# Reading an antibody interface on an integrase SAM-like domain

How can one binder satisfy a surface that is both oily and polar? This site, on an integrase SAM-like N-terminal domain-containing protein from Gammaproteobacteria, placed hydrophobic helix side chains beside glutamates, amides and loop backbone. Covering nonpolar groups is generally favorable, but any polar group buried along with them needs a partner to replace water.

The binder was an antibody Fv. All structures and outcomes here were model predictions, and none was tested experimentally.

Target sequence: MPRSPFLESVRLELRTKRYSIRTEKSYLFWIKSYILFNDKKHPEQMGNQEVERFLNHLAVNKQVSSATQNQALCALIFYIAM

Starting binder: VH: EVQLVESGGGLVKPGGSLKLSCTASGFKFISYGMSWVRQTPEKRLEWVAFININGNKIYYPDTVKGRFTISRDNAENTLYLQMSSLKSEDTAIYYCARVRHGIMNYWGLGTTLTVSS VL: DIQMTQSPSSLSASLGGRVTITCKASQDIGIGLAWYQHKPGKGPRLLIHYTGHLFPGIPSRFSGSGSGRDYSFSISNLEPEDVATYYCLQWDNQNSFGAGTKLELK

In silico complex, binder last:
């Protein structure tokens, strides 16, 4: 896939703040999954409803653990706070 | 560092008009939505307007709808609030705020509007 | 519209102490709850978003929790700079603020 300028900006921020490579891969995975779940809608045009729908999808449709759901939320919060 | 500087506040008689400005620096202005929020003399915070990054989604609460107009000039990194048909209830400190995902994460210092006879 | 009932309206506490402020929403707002600090002459400062997540640069003595309609915010190890008014904000559907809690030191 072509590189997203948005995802590359997130990668750069994670490296600037000295996150581990494992955390970087995890956060980028969750942020990309979130964007794809929302039909590649631009992140600046999404809000709390998109976050809650994605988390509910993980819990109900993918049946992830609460720990995994929280991991996804932490990744989203990182990019939202950028 | 993120900086938001409001200006244009003052004293206006009821029924009057005033335009507020907010100049942004230290971040990519076109990447964020923007809001106006006011603090009343009773110290309540009230959201009054939102505009998205390209201006194609704009929202107001019923209390100001039809009287206030939010706009932005992305080339000048400036947010505006045009206020008309002003009432004494509009007396407040007006803040601009940077928005990401619906949350106001940085705010200016405010500019004061007083609507009084 | 979602109404936020914040309590108490004011608090007086000792330096080094702990305080707790609550907000109750008129309907379920999920994770869409934030807490702000406001001092005269300054703009509001975001402390906590997504119910319990500290905004970057905010000390860990601030904390938040809650779910559904019931949310709380605490400050431990109170310092003089914590004298301020505190507001909850829901942004699950538009924006609604609590009425504020004025914190003073004894």
């Amino acid at each position: 896939m072509p590189r997203s300028p948005f995802l590359e900006s997130v990668r750069l921020e994670l490296r600037t703040k000295r996150y581990s490579i494992r955390t970087e891969k995890s956060y980028l995975f969750w942020i990309k999954s979130y964007i794809l779940f929302n039909d590649k809608k631009h992140p600046e045009q999404m809000g709390n409803q998109e976050v809650e729908r994605f988390l509910n999808h993980l819990a109900v449709n993918k049946q992830v653990s609460s720990a995994t759901q929280n991991q996804a939320l932490c990744a989203l919060i990182f990019y939202i706070a950028m | 560092e993120v900086q938001l500087v409001e200006s244009g506040g003052g004293l206006v008689k009821p029924g009057g008009s005033l335009k507020l400005s907010c100049t942004a620096s230290g971040f990519k202005f076109i990447s964020y939505g923007m809001s106006w929020v006011r603090q009343t003399p009773e110290k309540r915070l009230e959201w009054v307007a939102f505009i998205n990054i390209n201006g194609n989604k704009i929202y107001y609460p019923d209390t100001v709808k039809g009287r206030f107009t939010i706009s932005r000039d992305n080339a000048e990194n400036t947010l505006y609030l045009q206020m008309s048909s002003l009432k004494s209830e509009d007396t407040a400190i007006y803040y601009c705020a940077r928005v990401r995902h619906g949350i106001m994460n940085y705010w200016g210092l405010g500019t004061t509007l007083t609507v009084s006879s | 519209d979602i109404q936020m009932t914040q309590s108490p309206s004011s608090l007086s506490a000792s330096l080094g102490g702990r305080v707790t402020i609550t907000c109750k929403a008129s309907q379920d707002i999920g994770i869409g709850l934030a807490w702000y600090q406001h001092k005269p002459g300054k703009g509001p400062r975001l402390l906590i978003h997504y119910t319990g997540h500290l905004f970057p640069g905010i000390p860990s003595r601030f904390s938040g929790s809650g779910s559904g309609r019931d949310y709380s915010f605490s400050i431990s190890n109170l310092e003089p700079e914590d004298v301020a008014t505190y507001y909850c904000l829901q942004w699950d559907n538009q924006n609604s603020f609590g009425a504020g809690t004025k914190l003073e030191l004894k």

Numbering runs sequentially along each chain, without an antibody numbering scheme. Binder residues are labelled heavy or light, and all others belong to the target.

At the start, heavy Arg100 in CDR-H3 formed a salt bridge with Glu44 and hydrogen bonds to the backbone of Tyr79 and Met82. Heavy His101 nestled among Tyr34, Pro43, Met46, Gly47, Tyr79 and Ile80. CDR-L2 covered Ile77, Ile80 and Ala81, while CDR-L3 faced Asn48 and Glu52. Each round modified the running best, initially this design.

## Round 1: heavy R100W + H101V

What heavy R100W + H101V did, basically, was reduce predicted binding. The variant could not be placed reliably on the target, so its contacts were unknown. Tryptophan lacks the charge that heavy Arg100 offered Glu44, and valine cannot reproduce the hydrogen bonds from heavy His101 to Tyr34 and Tyr79. Stripping polar groups from CDR-H3 probably hurt, and the starting design stayed.

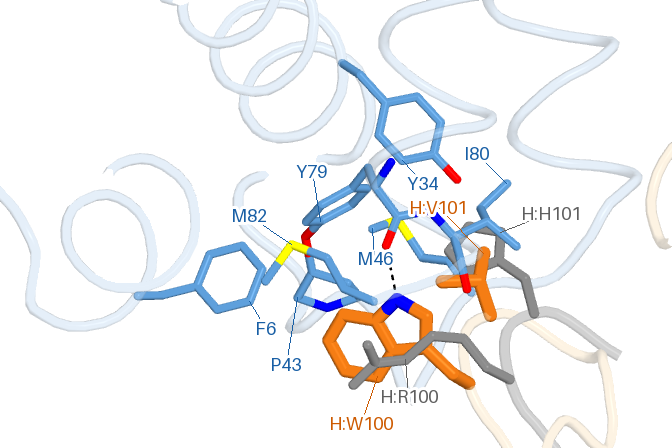
Heavy R100W + H101V near Tyr34, Pro43, Met46, Tyr79 and Ile80, with old side chains gray, new ones orange and target residues blue. Each close-up shows one of several predicted models, with close polar atoms joined by dashes; the description keeps to bonds found in a majority of the models.

## Round 2: heavy R100H + light F55Y

The predicted binding verdict on heavy R100H + light F55Y: worsened. Again no dependable binding geometry emerged. Histidine is shorter than arginine and mostly neutral, so it may have failed to span Glu44 and the Met82 backbone. The tyrosine added a hydroxyl where light Phe55, in CDR-L2, had met nonpolar Ala81. Either could have mattered, and neither was kept.

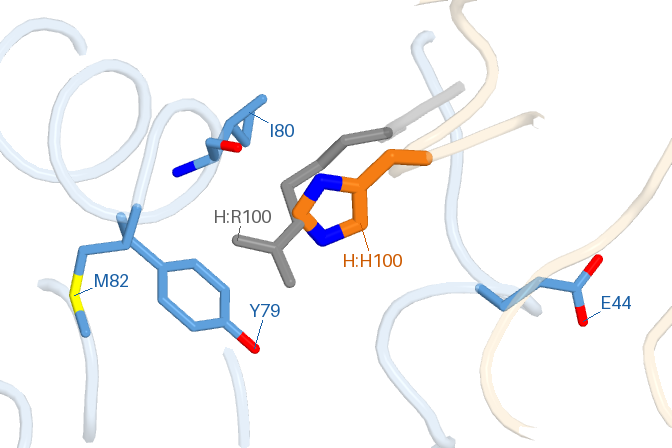
Heavy R100H with Glu44, Tyr79, Ile80 and Met82.

## Round 3: heavy G102D + light G32A + W91Y

Benchmarked against the running best, the heavy G102D + light G32A + W91Y variant ranked far higher for predicted binding. Heavy Gly102 had made no lasting contact, whereas the aspartate lay against Gly47 and hydrogen-bonded to the Asn48 backbone. A carboxylate suits the start of a helix, where backbone NH groups lack partners. Light Tyr91 touched Asn48 as the tryptophan had, light Ala32 remained marginal, and light Ile31 gained contact with Leu73.

Meanwhile, heavy Arg100 lost its salt bridge, and heavy His101 its bonds to Tyr79 and the Pro43 backbone. The aspartate offered the clearest explanation for the gain but was not tested alone. All three substitutions were carried forward.

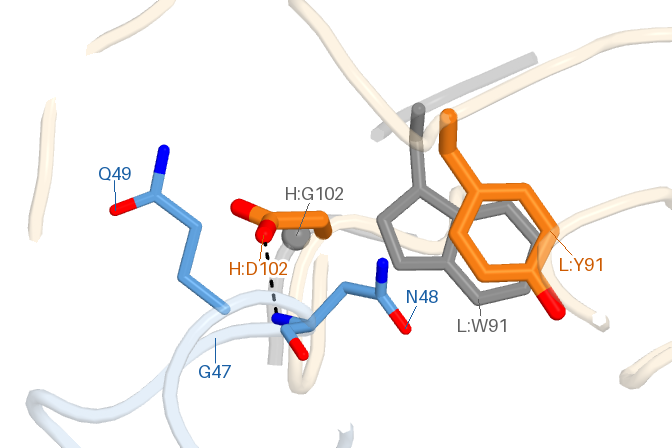
Heavy G102D + light W91Y with Gly47, Asn48 and Gln49.

## Round 4: heavy S31D + light Y50T

What heavy S31D + light Y50T did was sharply reduce predicted binding. In the running best, heavy Ser31 of CDR-H1 hydrogen-bonded to Glu44. Aspartate lost that bond and brought a negative charge near the glutamate. Light Tyr50 had covered Ile77 and Ile80, but the smaller threonine reached only Ile77. The salt bridge from heavy Arg100 returned without rescuing the variant, which was dropped.

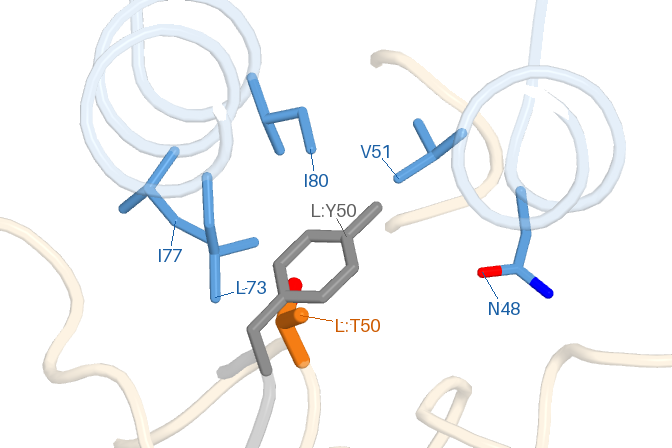
Light Y50T with Asn48, Val51, Leu73, Ile77 and Ile80.

## Round 5: heavy Y32W + R100F

The predicted verdict on heavy Y32W + R100F: binding worsened greatly. Both original residues had hydrogen-bonded to the Met82 backbone. Heavy Trp32 made no persistent contact, while heavy Phe100 lay against Pro43, Glu44, Tyr79 and Ile80 without bonding to Met82. Broader packing apparently could not pay for unsatisfied backbone, and the running best stood.

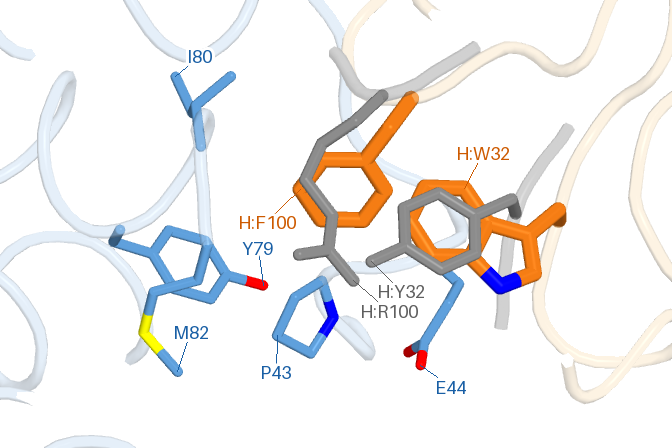
Heavy Y32W + R100F with Pro43, Glu44, Tyr79, Ile80 and Met82.

## Round 6: light A32G + N93D

Against the running best, the light A32G + N93D variant ranked lower for predicted binding. Restoring glycine in CDR-L1 let the backbone of light residues 31 and 32 bond to Glu52, although light Phe55 lost Ala81. Light residue 93 had no regular target contact in either form. Added flexibility or extra negative charge might have been costly, but the contacts did not settle the cause. Both substitutions were discarded.

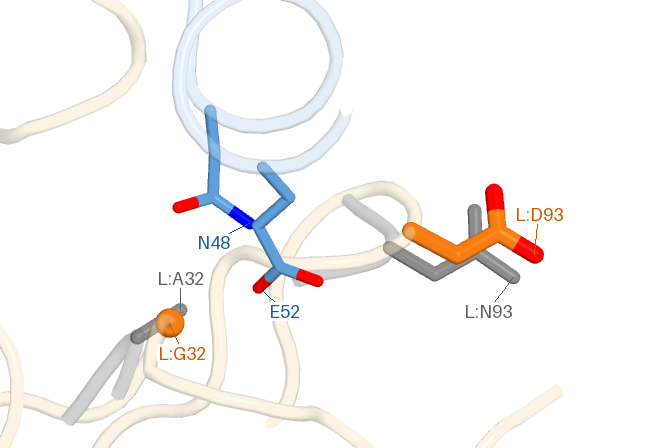
Light A32G + N93D with Asn48 and Glu52.

## Round 7: heavy R100L + light I31L

The effect of heavy R100L + light I31L was to cut predicted binding sharply. No trustworthy complex was obtained. Leucine could in principle preserve the nonpolar contact of heavy Arg100 with Tyr79 and Ile80, but its side chain could not bond to Met82. Exchanging light Ile31 for its isomer beside Leu73 was chemically milder, making the arginine loss the likelier cause. The running best was unchanged.

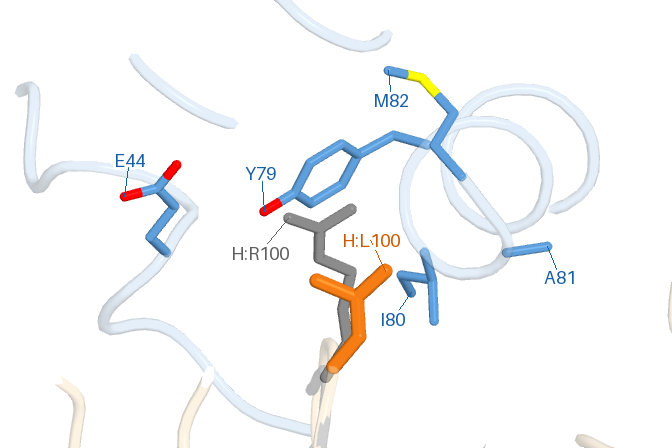
Heavy R100L, with the variant overlaid on the earlier design's pose, near Glu44, Tyr79, Ile80, Ala81 and Met82.

## Round 8: heavy R100H + light Y91F

The predicted binding verdict on heavy R100H + light Y91F: worsened. Heavy His100 kept contact with Tyr79 and Ile80, but bonded to the backbone of Ile80 instead of Met82. Light Phe91 still rested against Asn48 without the hydroxyl. Arginine's reach may have mattered, although this pair could not separate the two effects. Neither was retained.

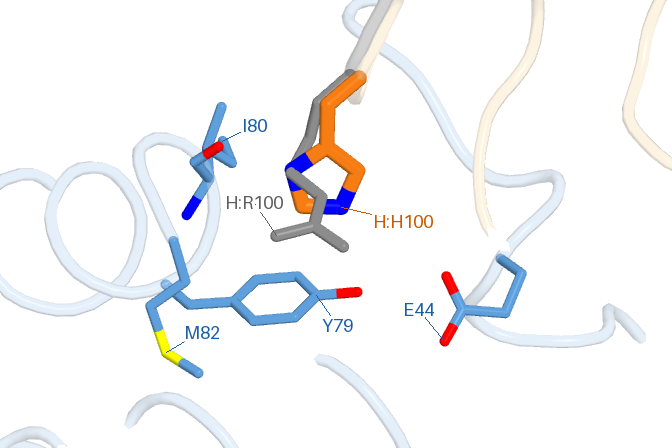
Heavy R100H beside Glu44, Tyr79, Ile80 and Met82.

## Round 9: heavy K57E + light I31L

Benchmarked against the running best, the heavy K57E + light I31L variant ranked higher for predicted binding. Heavy Lys57 in CDR-H2 had sat near another positive residue, Lys41. Glutamate only grazed that lysine, suggesting relief of repulsion more than a firm new bond. Light Leu31 made less contact with Leu73 than isoleucine had.

Elsewhere, heavy Arg100 gained packing with Met82, light Tyr50 bonded to Asn48, and heavy His101 lost packing with Tyr34. Both substitutions entered the running best. That light Leu31 was tolerated here also pointed toward heavy R100L as the problem in round 7.

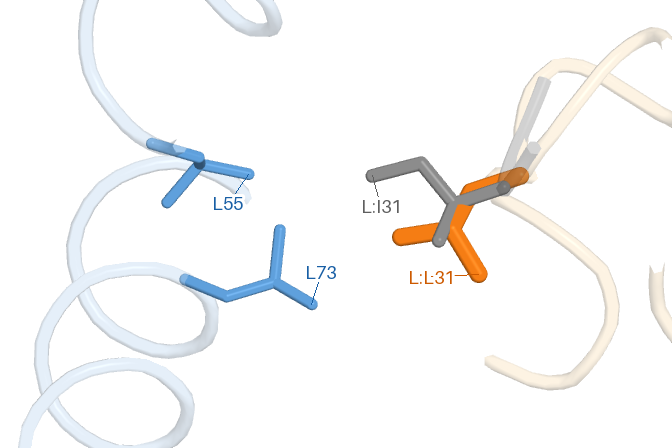
Light I31L with Leu55 and Leu73.

## Round 10: heavy D102P + light L31F + A32G

What heavy D102P + light L31F + A32G did was greatly weaken predicted binding. The variant's placement was too uncertain to read contacts. Proline removed the carboxylate beside Gly47 and the Asn48 backbone, and would constrain CDR-H3. In CDR-L1, phenylalanine added bulk near Leu73 and glycine added flexibility. Any of these could have contributed, and all were dropped.

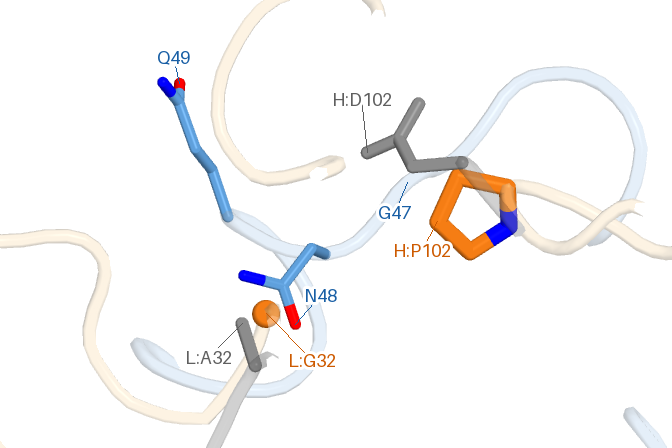
Heavy D102P + light A32G with Gly47, Asn48 and Gln49.

## Round 11: heavy I30K + I53H

The predicted verdict on heavy I30K + I53H: binding worsened greatly. Heavy residue 30 stayed out of regular contact as either isoleucine or lysine. In CDR-H2, heavy Ile53 had leaned on Gln45, and histidine kept that contact while also touching and hydrogen-bonding to Glu44. These apparent gains did not explain the decline, and the running best stood.

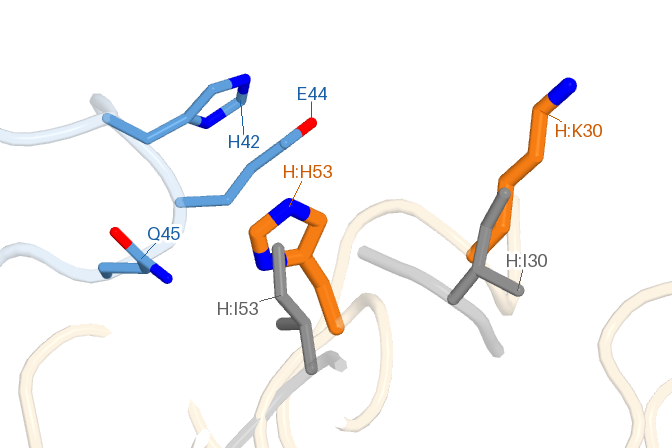
Heavy I30K + I53H with His42, Glu44 and Gln45.

## Round 12: heavy N52L + R100W + light H53I

Compared with the running best, the heavy N52L + R100W + light H53I variant ranked far lower for predicted binding. The antibody adopted a different pose. Heavy Leu52 met Pro5 and Ser9, whereas the asparagine had skimmed Gln45, and light residue 53 moved from Ile77 to Lys40. Heavy Trp100 touched Pro43, abandoning arginine's bonds to the backbone of Tyr79, Ile80 and Met82. Losing directional bonds plausibly allowed the shift. None of the three was kept.

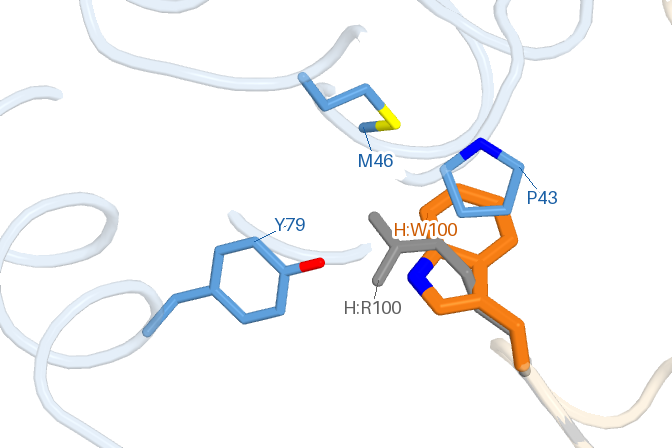
Heavy R100W, with the old binder overlaid on the new pose, near Pro43, Met46 and Tyr79.

## Round 13: heavy I53L + light F55R

What heavy I53L + light F55R did was lower predicted binding substantially. Heavy Leu53 touched Glu44 as well as Gln45, but heavy Ser31 lost its bond to Glu44. Light Arg55 gave up phenylalanine's contact with Ala81, whose methyl group offers a charge nothing to pair with. Both losses were plausible causes, and the variant was set aside.

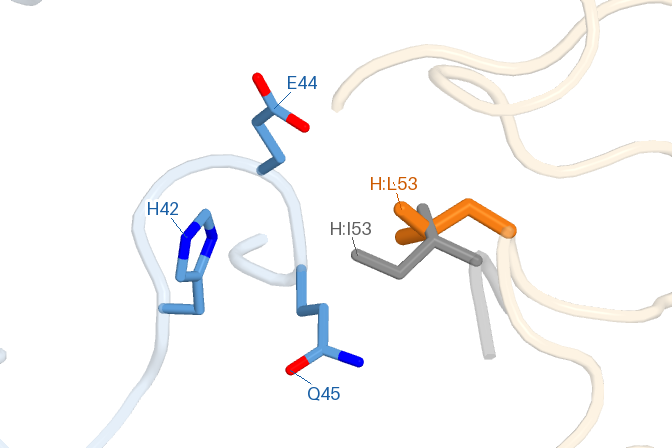
Heavy I53L with His42, Glu44 and Gln45.

## Round 14: heavy S31E + N56Y + light Y50N

The predicted verdict on heavy S31E + N56Y + light Y50N: binding worsened greatly. No reliable arrangement was found. Glutamate replaced heavy Ser31, a donor to Glu44, with a like charge, and tyrosine enlarged heavy Asn56 at the fringe near Gln45. Light Tyr50 had bonded to Asn48 while covering Val51, Ile77 and Ile80, a span probably beyond asparagine. As in round 4, acidifying heavy residue 31 and shrinking light residue 50 came together, so blame could not be divided. The running best stayed.

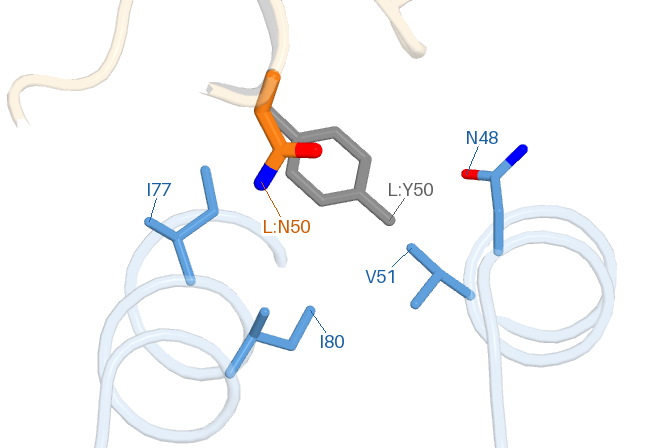
Light Y50N, with the variant overlaid on the earlier design's pose, near Asn48, Val51, Ile77 and Ile80.

## Round 15: light H49I + D92K

Benchmarked against the running best, the light H49I + D92K variant ranked higher for predicted binding. Light Asp92 in CDR-L3 had bonded to Asn48 but sat close to negatively charged Glu52. Lysine gave up that bond, lay along Glu52 and formed a salt bridge with it. At framework position 49 of the light chain, isoleucine preserved histidine's contact with Ile77 using a fully nonpolar side chain.

Heavy Tyr32 regained its Met82 bond, and heavy His101 its packing with Tyr34. Heavy Arg100 bonded to Tyr79 but lost its Ile80 backbone bond and Met82 packing, while heavy Ile53 left Gln45. Turning repulsion into attraction was the most evident, though unisolated, explanation. Both substitutions were kept.

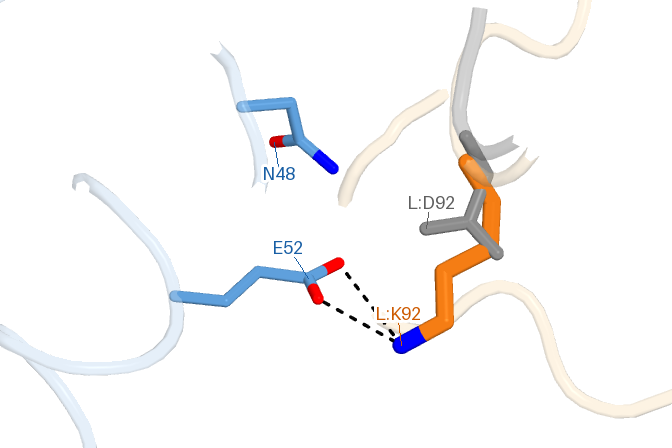
Light D92K with Asn48 and Glu52.

## The resulting design

The best design overall combined heavy K57E + G102D with light I31L + G32A + H49I + W91Y + D92K. Its predicted binding was far better than the starting design's, and its interface was modelled with confidence.

Final binder: VH: EVQLVESGGGLVKPGGSLKLSCTASGFKFISYGMSWVRQTPEKRLEWVAFININGNEIYYPDTVKGRFTISRDNAENTLYLQMSSLKSEDTAIYYCARVRHDIMNYWGLGTTLTVSS VL: DIQMTQSPSSLSASLGGRVTITCKASQDIGLALAWYQHKPGKGPRLLIIYTGHLFPGIPSRFSGSGSGRDYSFSISNLEPEDVATYYCLQYKNQNSFGAGTKLELK

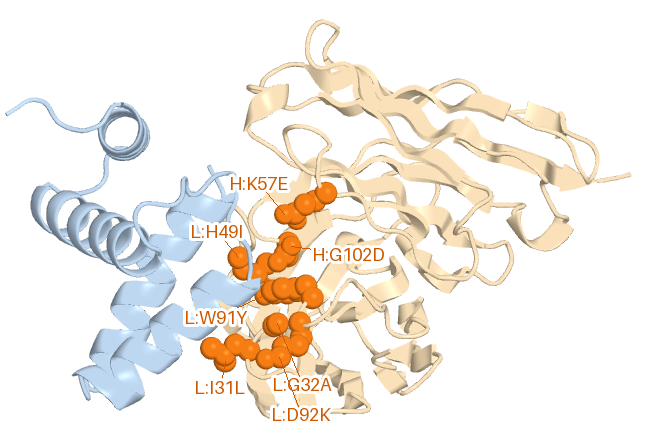
The whole final complex, with the target pale blue, the binder pale orange and side chains that differ from the start shown as orange spheres.

## What this target wanted

The predictions favored a polar CDR-H3 at the core. Heavy Arg100 supplied a long hydrogen-bond donor for the backbone of Tyr79 and Met82, with heavy Tyr32 and Arg98 also bonding to Met82. Every variant replacing Arg100 fared worse, though each carried other substitutions, and its Glu44 salt bridge appeared dispensable. Heavy His101 provided a polar ring between Tyr34, Met46 and Tyr79, and heavy Asp102 an acceptor for the Asn48 backbone.

Around that core, the predictions favored broad or nonpolar side chains over Leu73, Ile77 and Ala81, supplied by light Ile49, Tyr50, His53 and Phe55. They also favored a small neutral donor at heavy residue 31 for Glu44, a positive charge at light residue 92 for Glu52, and no positive charge at heavy residue 57 near Lys41.

The changes to avoid, by these predictions, were placing acids beside the target's glutamates, shrinking light Tyr50, putting charge against Ala81, and trading backbone hydrogen bonds for hydrophobic bulk.